# Reshaping a Two-Helix Binder for a Phage Baseplate Protein

## The target and its site

The target was the baseplate hub distal subunit of Muldoonvirus, a bacteriophage; the sequence shown may be one domain of it. The binder was a 71-residue minibinder that met the target with two helices.

Target sequence: MNLKIILPQKKINLNQREILIPKLGLKHHVLIKEVREAHENLQILMDSICPGLNKAETEIVMLHTLEFNGRIPLTKDGLSLSDITIETKTKFEFQGRVYKFRAPTFYEKFKTHREVLETLFESVDGDPTMPDFGMMPAFVGKWAKSLQETIRLGNLVGINEIMDHYE

Starting binder sequence: SKEERKKRIRELYEEQYKSFVKFLVALIKSPGDPEASKKLFKEYNKEFEEFEKKIEELEKEIEEEEEEEEQ

Structure prediction before any mutation:
Amino acid sequence: MNLKIILPQKKINLNQREILIPKLGLKHHVLIKEVREAHENLQILMDSICPGLNKAETEIVMLHTLEFNGRIPLTKDGLSLSDITIETKTKFEFQGRVYKFRAPTFYEKFKTHREVLETLFESVDGDPTMPDFGMMPAFVGKWAKSLQETIRLGNLVGINEIMDHYE
Amino acid sequence: SKEERKKRIRELYEEQYKSFVKFLVALIKSPGDPEASKKLFKEYNKEFEEFEKKIEELEKEIEEEEEEEEQ
Repeated sequence: MNLKIILPQKKINLNQREILIPKLGLKHHVLIKEVREAHENLQILMDSICPGLNKAETEIVMLHTLEFNGRIPLTKDGLSLSDITIETKTKFEFQGRVYKFRAPTFYEKFKTHREVLETLFESVDGDPTMPDFGMMPAFVGKWAKSLQETIRLGNLVGINEIMDHYE
Repeated sequence: SKEERKKRIRELYEEQYKSFVKFLVALIKSPGDPEASKKLFKEYNKEFEEFEKKIEELEKEIEEEEEEEEQ
């Protein structure tokens, strides 16, 4: 006999979006039980929860999903998941021009700072023509680092440090 | 009894749910290497199937008891 299951949800607000965090159930198991790469299964699951998230947003939603599903507490040792901040920077100013990028996804991997800049580049003052980052000063490597920063909670940086603290 | 078997089924579903959430944590922490991913999937799938088998056996026992009560 098939039972109709209505899973409870938790609302969170993230970058002016209301995201519904589910209780994980049979439908989510079916999505990720297939033999795939770990990141493919995560992407399928996360898209079923909320499509279109960048890397930092994905990390926040993953943590709240683990919390709502009883794996980690909301607060431990005075640190609450509600206090996580996004550290990703996507706009940079150089010589009076504004360089704009998109944030990476959780599933993108990069080998070099130049690859980060070229892949994520959107515009310079609204012009989509990509500059030659190899001709720019070395400090643009700091832009690549800032683009790959995700979340912070107190002194904890990134989902793995936060998860390890929460156990 | 039928009530004890129903209680055990609920406990098995809770254990299966915890197994799934543990698998999700492992996927998040995974280095992305194909061998590690394959091992994680195999371990999870085996555990899931074991829970399903136990639940199915208990459900079958409950069904048989109900049929006997109708006679």

The structures and the changes in binding described here were all computed by models; none was measured.

In the starting model, helix 1 of the binder supplied most of the contacts. Its Phe20, Phe23, Leu24, Leu27 and Ile28 faced a greasy groove lined by the target's Leu24, Ile32, Leu42, Leu45, Met62, Leu66 and Met163. Polar target residues edged that groove: Asn69 and Arg71 near the binder's Tyr17 and Val21, and Asp164 near its Lys29. Helix 2 added Phe41, Tyr44 and Phe48, which lay near the target's His29 and the stretch from Lys33 to Val35.

## The groove under helix 1

The first design combined two helix 1 mutations, phenylalanine 20 to alanine and lysine 29 to leucine. According to the model, the pair appeared to compromise binding severely. Phe20 had touched the target's Leu24, His28, His29 and Ile32, while Lys29 had lain against Met163 and formed a salt bridge with Asp164. The variant's pose was too uncertain to show what replaced those contacts. Leucine has no charge to pair with Asp164 and alanine is far smaller than phenylalanine, so either change may have hurt. The starting design remained the best.

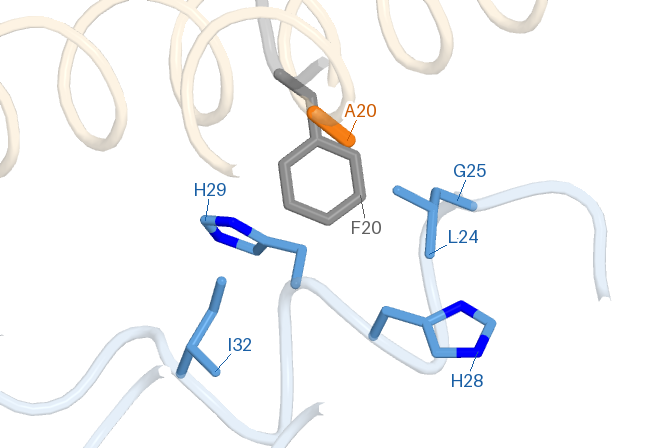
Phenylalanine 20 to alanine, with the old side chain in gray, the new one in orange, and the target's Leu24, Gly25, His28, His29 and Ile32 in blue. The close-ups each come from a single predicted structure, whose polar contacts are dashed; the discussion ignores those that don't recur across predictions.

The next design changed leucine 27 to methionine in helix 1 and tyrosine 44 to histidine in helix 2. Versus the starting design, this variant was predicted to be the stronger binder. Leu27 had touched the target's Ala38 and Leu42; Met27 kept both, added Ile32, and made a hydrogen bond to His39 through its own backbone. His44 kept the old residue's contact and hydrogen bond with the target's His29. Elsewhere, the binder's Ser37 gained Glu37 and Ala38, while its Leu24 lost Leu45. Methionine's longer side chain may have helped it reach Ile32, but the two mutations were not separated. Both were carried forward.

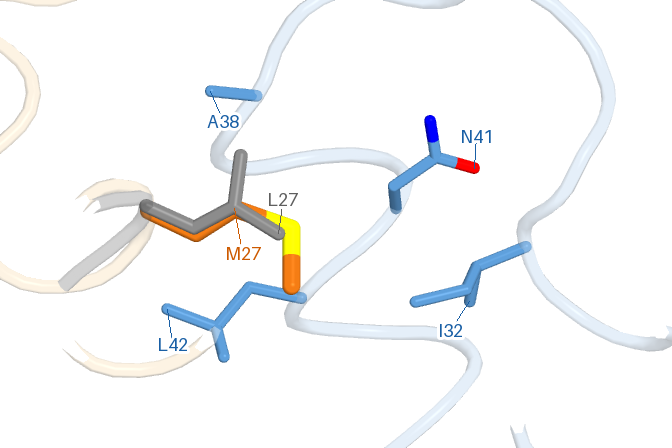
Leucine 27 to methionine beside the target's Ile32, Ala38, Asn41 and Leu42.

From this new best design, phenylalanine 20 was changed to alanine again, now with valine 21 to leucine. In the presence of both mutations, predicted binding to the target appeared greatly diminished. Phe20 had the same four target neighbors as before, and Val21 had touched Arg71. No reliable pose came back, so the new contacts are unknown. The loss of phenylalanine's bulk is a plausible cause, although alanine 20 had again arrived with a partner. Neither mutation was kept.

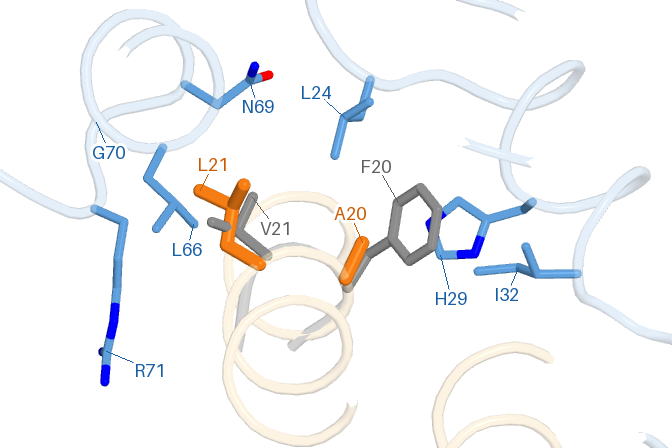
Valine 21 to leucine and phenylalanine 20 to alanine, near the target's Leu24, His29, Ile32, Leu66, Asn69, Gly70 and Arg71.

Three mutations followed together: phenylalanine 20 to methionine, isoleucine 28 to lysine, and glutamate 69 to leucine near the end of helix 2. As far as binding the target goes, the set was predicted to be strongly detrimental. Ile28 had been surrounded by the target's Leu42, Met62, Ile159 and Met163, whereas Glu69 had no lasting contact with the target. The modelled placement was again unreliable. A charged lysine among such greasy neighbors is the likeliest problem, but the set does not prove it. The best design so far was unchanged.

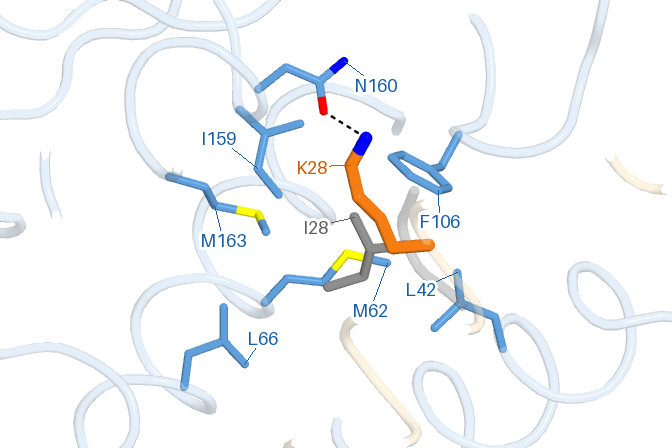
Isoleucine 28 to lysine among the target's Leu42, Met62, Leu66, Phe106, Ile159, Asn160 and Met163.

## The aromatic face of helix 2 and its neighbors

One mutation stood alone in the next design: phenylalanine 48 to leucine, in helix 2. Predicted binding of the target by this binder deteriorated sharply after the change. Phe48 had touched the target's Leu26 and His29, and the variant gave no dependable pose to compare. Leucine is smaller and has no aromatic ring, which may be why it could not stand in here. With no other mutation present, the predicted loss belonged to this one, and Phe48 stayed.

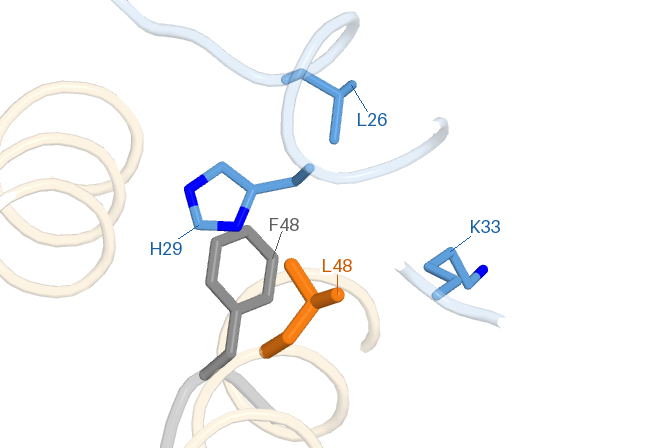
Phenylalanine 48 to leucine, with the target's Leu26, His29 and Lys33.

Next came leucine 24 to phenylalanine and isoleucine 28 to valine in helix 1, with lysine 38 to phenylalanine in helix 2. With these three mutations, binding was predicted to weaken. Yet Phe24 touched the target's Leu24, Leu42, Leu45, Met46, Met62, Thr65 and Leu66, where the binder's Leu24 had touched only Leu66. Val28 kept all four of isoleucine's neighbors, and Phe38 still met Val35. The binder's Tyr17 also gained Lys23, and its Val21 gained Asn69. The contacts do not explain the loss; they show that a longer list of neighbors need not mean a better predicted binder. The set was dropped.

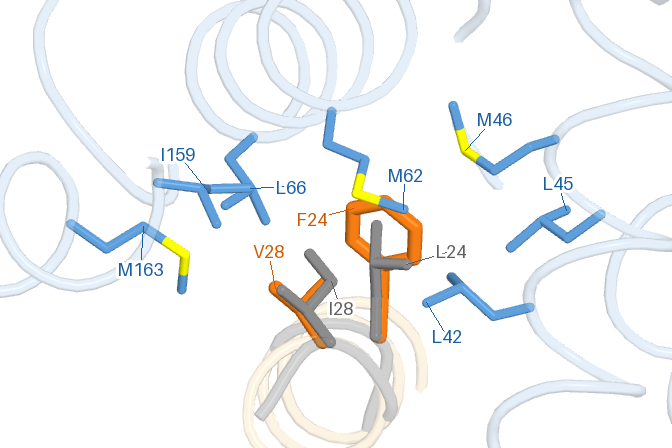
Leucine 24 to phenylalanine and isoleucine 28 to valine, with the target's Leu42, Leu45, Met46, Met62, Leu66, Ile159 and Met163.

Another design paired valine 21 to phenylalanine with phenylalanine 48 to tryptophan. According to the model, the pair appeared to be neutral for binding. Phe21 kept Arg71 and added the target's Leu24 and Asn69, while Trp48 held on to Leu26 and His29. The binder's Leu24 gained Leu45, and its Phe41 gained Ala38 and Asn41. Against that, Tyr17 lost its packing against Asn69, Val25 lost Arg71, and Ser37 lost Ala38. Tryptophan is also large and aromatic, which may be why it was tolerated at position 48. With no predicted gain, the pair was not carried forward.

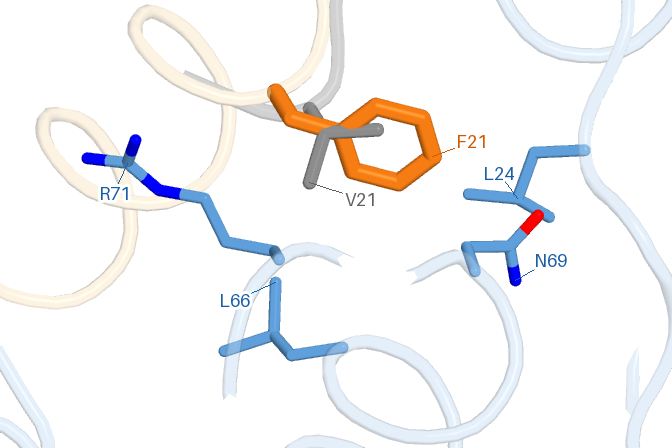
Valine 21 to phenylalanine, with the target's Leu24, Leu66, Asn69 and Arg71.

Two helix 2 phenylalanines then changed at once: phenylalanine 41 to leucine and phenylalanine 48 to leucine. Versus the best design so far, this variant was predicted to be by far the weaker binder. Phe41 had touched the target's Ile32, Lys33, Glu34 and Val35, and Phe48 had touched Leu26 and His29. No trustworthy pose showed what became of them. Since leucine 48 alone had already been predicted to do great harm, this result says little about position 41. Both phenylalanines stayed.

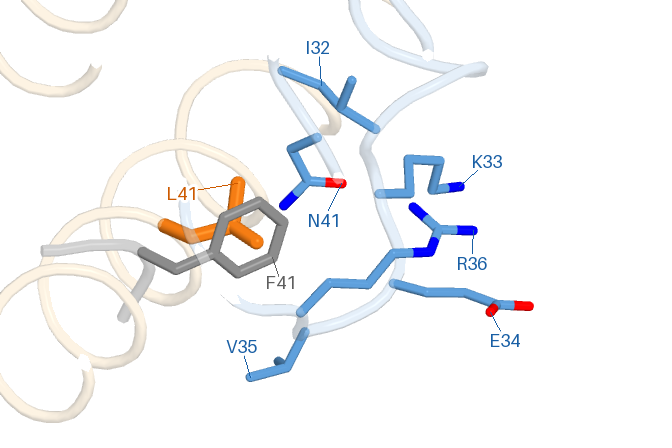
Phenylalanine 41 to leucine, with the target's Ile32, Lys33, Glu34, Val35, Arg36 and Asn41.

The following design changed methionine 27 to phenylalanine and phenylalanine 48 to methionine. In the presence of the two mutations, predicted binding appeared greatly diminished. Met27 had touched the target's Ile32, Ala38 and Leu42 and used its backbone to hydrogen-bond with His39; Phe48 had its usual neighbors, Leu26 and His29. The new pose was too doubtful to interpret. Like leucine, methionine lacks an aromatic ring, so the change at position 48 may well have contributed, but phenylalanine 27 was not tested apart from it. The best design so far stood.

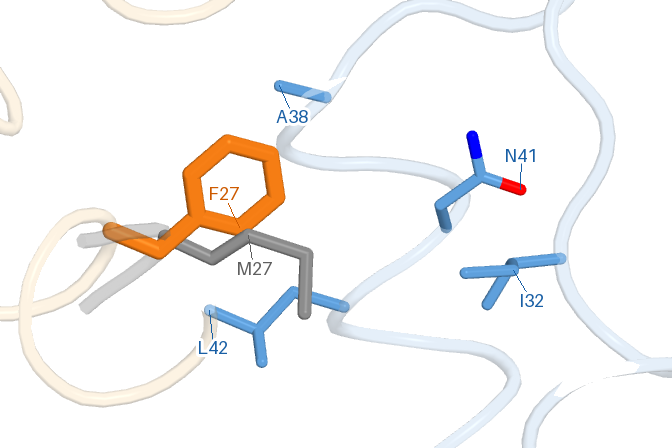
Methionine 27 to phenylalanine, with the target's Ile32, Ala38, Asn41 and Leu42.

## The polar edge of helix 1

Near the start of the contact surface, tyrosine 17 was changed to histidine, with nothing else altered. As far as binding the target goes, this mutation was predicted to be beneficial. Tyr17 had touched the target's Leu24 and Asn69 and hydrogen-bonded to Asn69. His17 gave up Leu24 but kept both interactions with Asn69. Around it, the binder's Val21 gained Asn69, and the backbone of its Ile28 gained a hydrogen bond to His39. Phe41 exchanged Lys33 and Glu34 for Ala38, and Met27 lost Ala38. Histidine is smaller than tyrosine yet still able to hydrogen-bond, which probably suited this polar edge. His17 was carried forward.

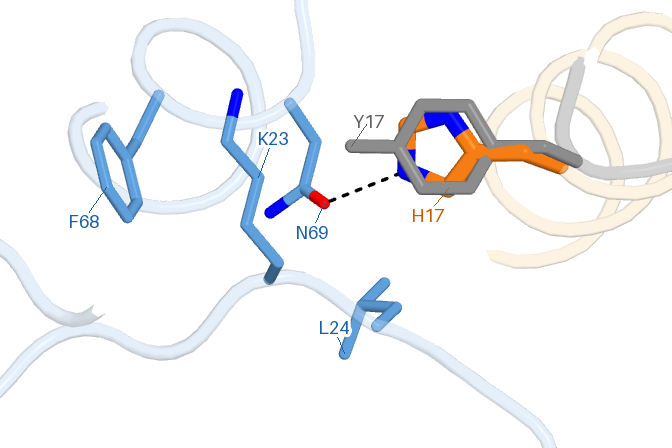
Tyrosine 17 to histidine, with the target's Lys23, Leu24, Phe68 and Asn69.

The next design also had a single mutation to histidine, this time at leucine 24, in the groove. Predicted binding of the target by this binder deteriorated badly. The binder's Leu24 had touched only Leu66; His24 touched the target's Leu24, Leu45 and Leu66. Met27 gained Ala38 and Asn41, and Pro34 gained Glu37, while Ile28 lost its backbone hydrogen bond to His39 and Phe41 lost Ala38. A polar ring among leucines is probably a poor match, however many of them it touches. Leu24 was retained.

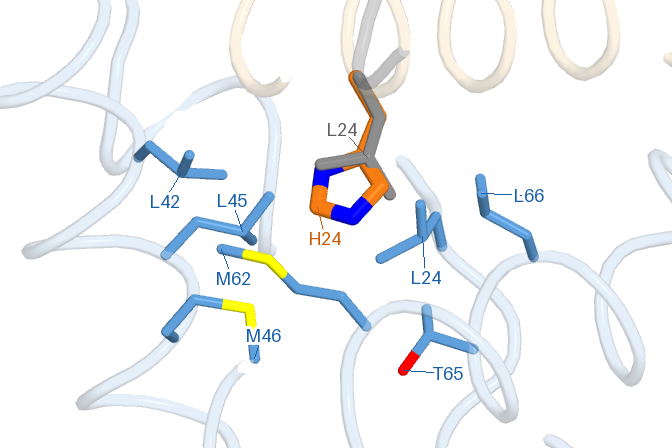
Leucine 24 to histidine, with the target's Leu24, Leu42, Leu45, Met46, Met62, Thr65 and Leu66.

Three mutations then came together: valine 21 to alanine and valine 25 to tryptophan in helix 1, and serine 37 to valine in helix 2. With all three, binding was predicted to improve. Val25 had touched the target's Leu66 and Arg71; Trp25 kept both and added Ile72, Met163 and Glu167. Ala21 kept Asn69 but lost Arg71. Ser37 had touched Glu37 and Ala38 and hydrogen-bonded to the backbone of Ala38, whereas Val37 only grazed Arg36. His17 gained Lys23 and exchanged its hydrogen bond to Asn69 for one to the backbone of the target's Leu24. Lys18 gained a backbone-to-backbone hydrogen bond with Asn69, while Met27 lost Ile32 and its backbone bond to His39. Tryptophan's large surface may have outweighed the losses, but no variant isolated it. All three mutations were carried forward.

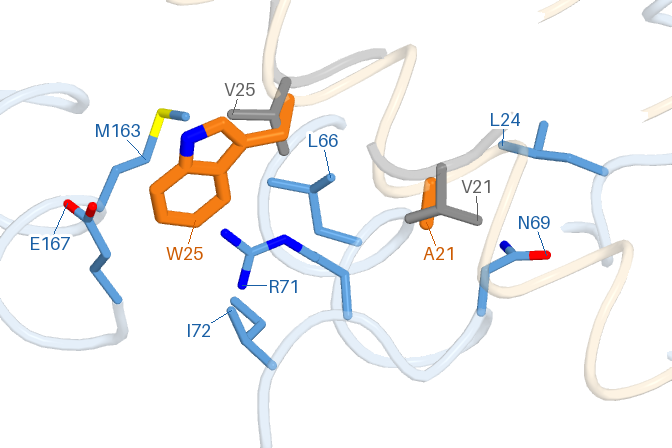
Valine 25 to tryptophan and valine 21 to alanine, with the target's Leu24, Leu66, Asn69, Arg71, Ile72, Met163 and Glu167.

## Groove, rim and loop

On this background, three greasy residues of helix 1 changed: phenylalanine 20 to methionine, leucine 24 to isoleucine, and isoleucine 28 to valine. According to the model, the set appeared to be neutral for binding. Met20 kept the target's Leu24, His28, His29 and Ile32. Ile24 kept Leu66 and exchanged Thr65 for Leu24 and Leu45, while Val28 kept Met163, gained Leu42, and lost Met62 and Ile159. Ala21 gained Leu66, Phe41 and Asn45 each gained Lys33, and Trp25 lost Ile72. Every replacement was still greasy, which may explain the tolerance. The set was not carried forward.

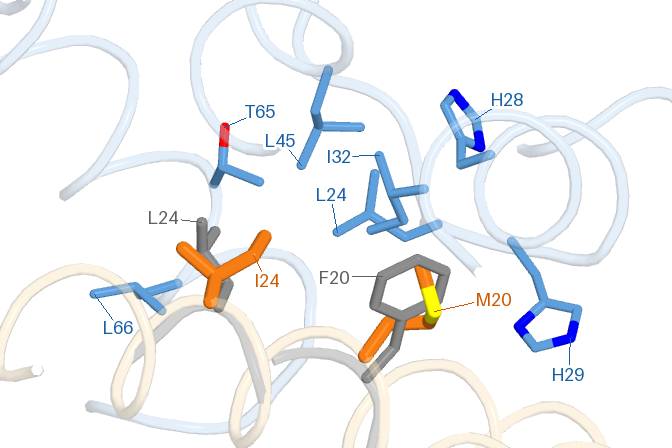
Phenylalanine 20 to methionine and leucine 24 to isoleucine, with the target's Leu24, His28, His29, Ile32, Leu45, Thr65 and Leu66.

Lysine 22 to asparagine was next combined with leucine 24 to isoleucine. Versus the best design so far, this variant was predicted to be an equally good binder. Lys22 had only skirted the target's Arg71, whereas Asn22 hydrogen-bonded to it. Ile24 kept Leu66 and exchanged Thr65 for Leu45. Ile28 also gained Leu42, and Phe41 gained Lys33. Asparagine removed a positive charge from beside an arginine, yet no net benefit was predicted. The best design so far did not change.

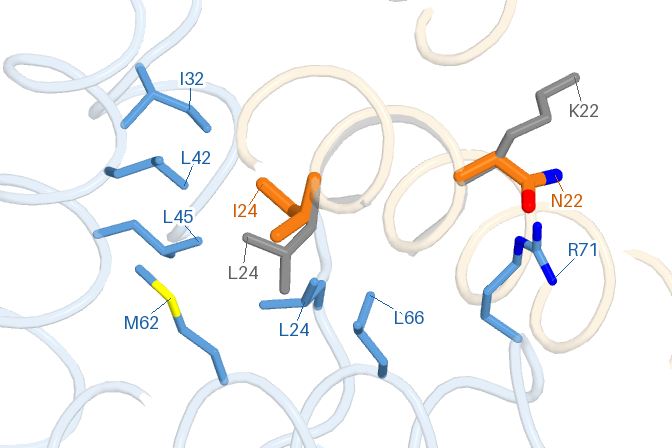
Leucine 24 to isoleucine and lysine 22 to asparagine, with the target's Leu24, Ile32, Leu42, Leu45, Met62, Leu66 and Arg71.

Position 20 changed once more, from phenylalanine 20 to glycine, alongside glutamate 49 to histidine in helix 2. In the presence of this pair, predicted binding appeared diminished. Gly20 was left with only a slight contact to the target's Leu24, where Phe20 had also met His28, His29 and Ile32. Glu49 had made only marginal contact with His29, and His49 made none that lasted. Met27 gained Asn41, Ile28 gained Leu42, and His44 gained a hydrogen bond to His29, while Phe41 lost Asn41. Glycine has no side chain to fill the space, which probably accounts for much of the loss. Phe20 stayed.

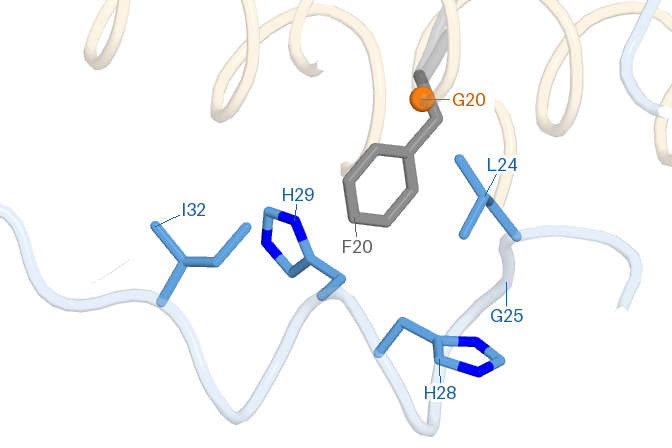
Phenylalanine 20 to glycine, with the target's Leu24, Gly25, His28, His29 and Ile32.

In the loop between the helices, proline 31 was changed to glycine. As far as binding the target goes, this mutation was predicted to be neutral. Pro31 had no lasting contact with the target, and Gly31 came only marginally close to His39 and Lys109. Phe20 gained Gly25. A position so lightly engaged probably has little direct influence. Pro31 was kept.

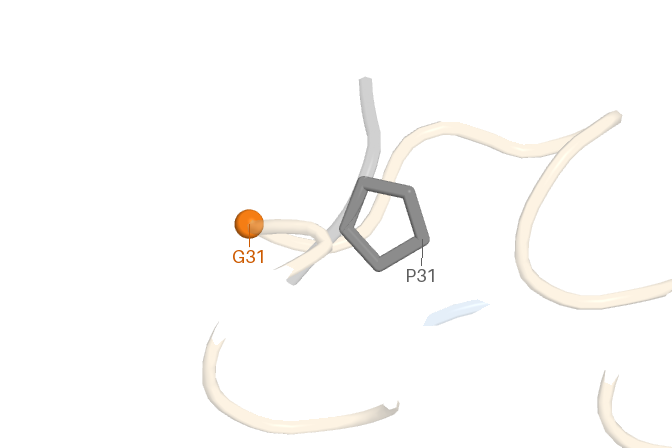
Proline 31 to glycine, with the old binder laid onto the new pose and no target residue close enough to be drawn.

The last design joined lysine 22 to asparagine with proline 34 to lysine, at the start of helix 2. Predicted binding of the target by this binder remained comparable. Asn22 again hydrogen-bonded to the target's Arg71, and Lys34 made only a glancing contact with Glu37. These rim contacts probably added too little to matter. Neither mutation was adopted.

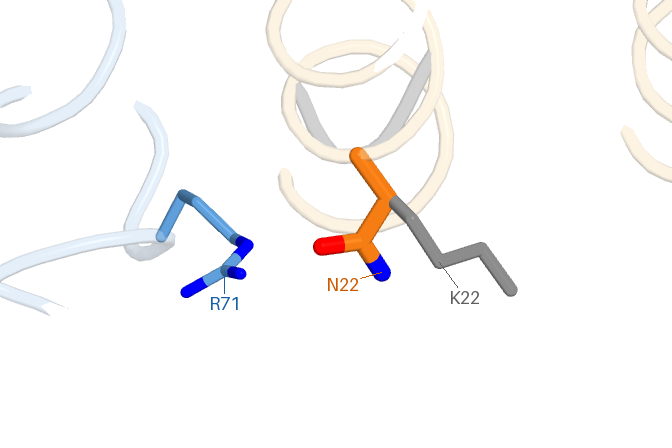
Lysine 22 to asparagine, with the target's Arg71.

## The finished interface

The overall best was therefore the design that introduced Ala21, Trp25 and Val37, on top of Met27, His44 and His17. It was predicted to bind far better than the starting design, and its modelled interface was a confident one.

Final binder sequence: SKEERKKRIRELYEEQHKSFAKFLWAMIKSPGDPEAVKKLFKEHNKEFEEFEKKIEELEKEIEEEEEEEEQ

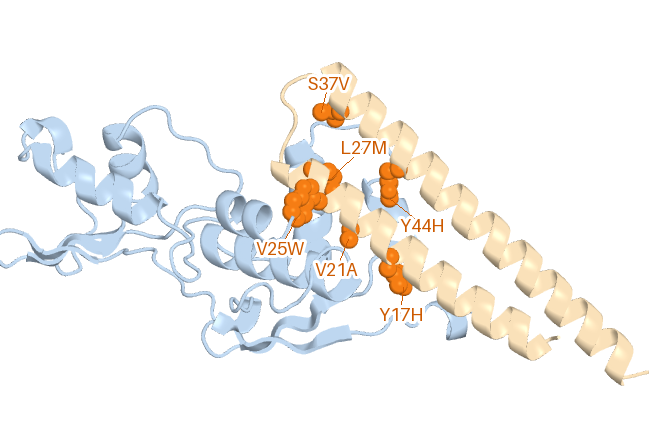
The whole final complex, with the target in pale blue, the binder in pale orange, and side chains that differ from the start as orange spheres.

## What this target wants from a binder

The predictions favor a greasy helix 1 set into the target's groove. Position 20 needs bulk: phenylalanine served best, methionine was tolerated in one set, and alanine and glycine appeared only in weakened designs, always with partners. Position 24 favors leucine or isoleucine; histidine alone was predicted to be very harmful. Position 28 suits isoleucine, with valine tolerated in one set, while lysine there is best avoided, though it was never tested alone.

On helix 2, position 48 calls for a large aromatic. Leucine alone was predicted to cost a great deal, whereas tryptophan passed in a neutral pair. Phe41 is worth keeping, but its own importance remains unsettled.

At the edges, histidine is favored over tyrosine at position 17, beside the target's Asn69, Lys23 and Leu24. Tryptophan 25 and methionine 27 are promising, although each arrived with other mutations. Lys29 faces Asp164 with a matching opposite charge and is sensibly retained. Positions 22, 31 and 34 offered little predicted return. Above all, the predictions favor matching size and polarity to the neighbors over simply collecting more contacts.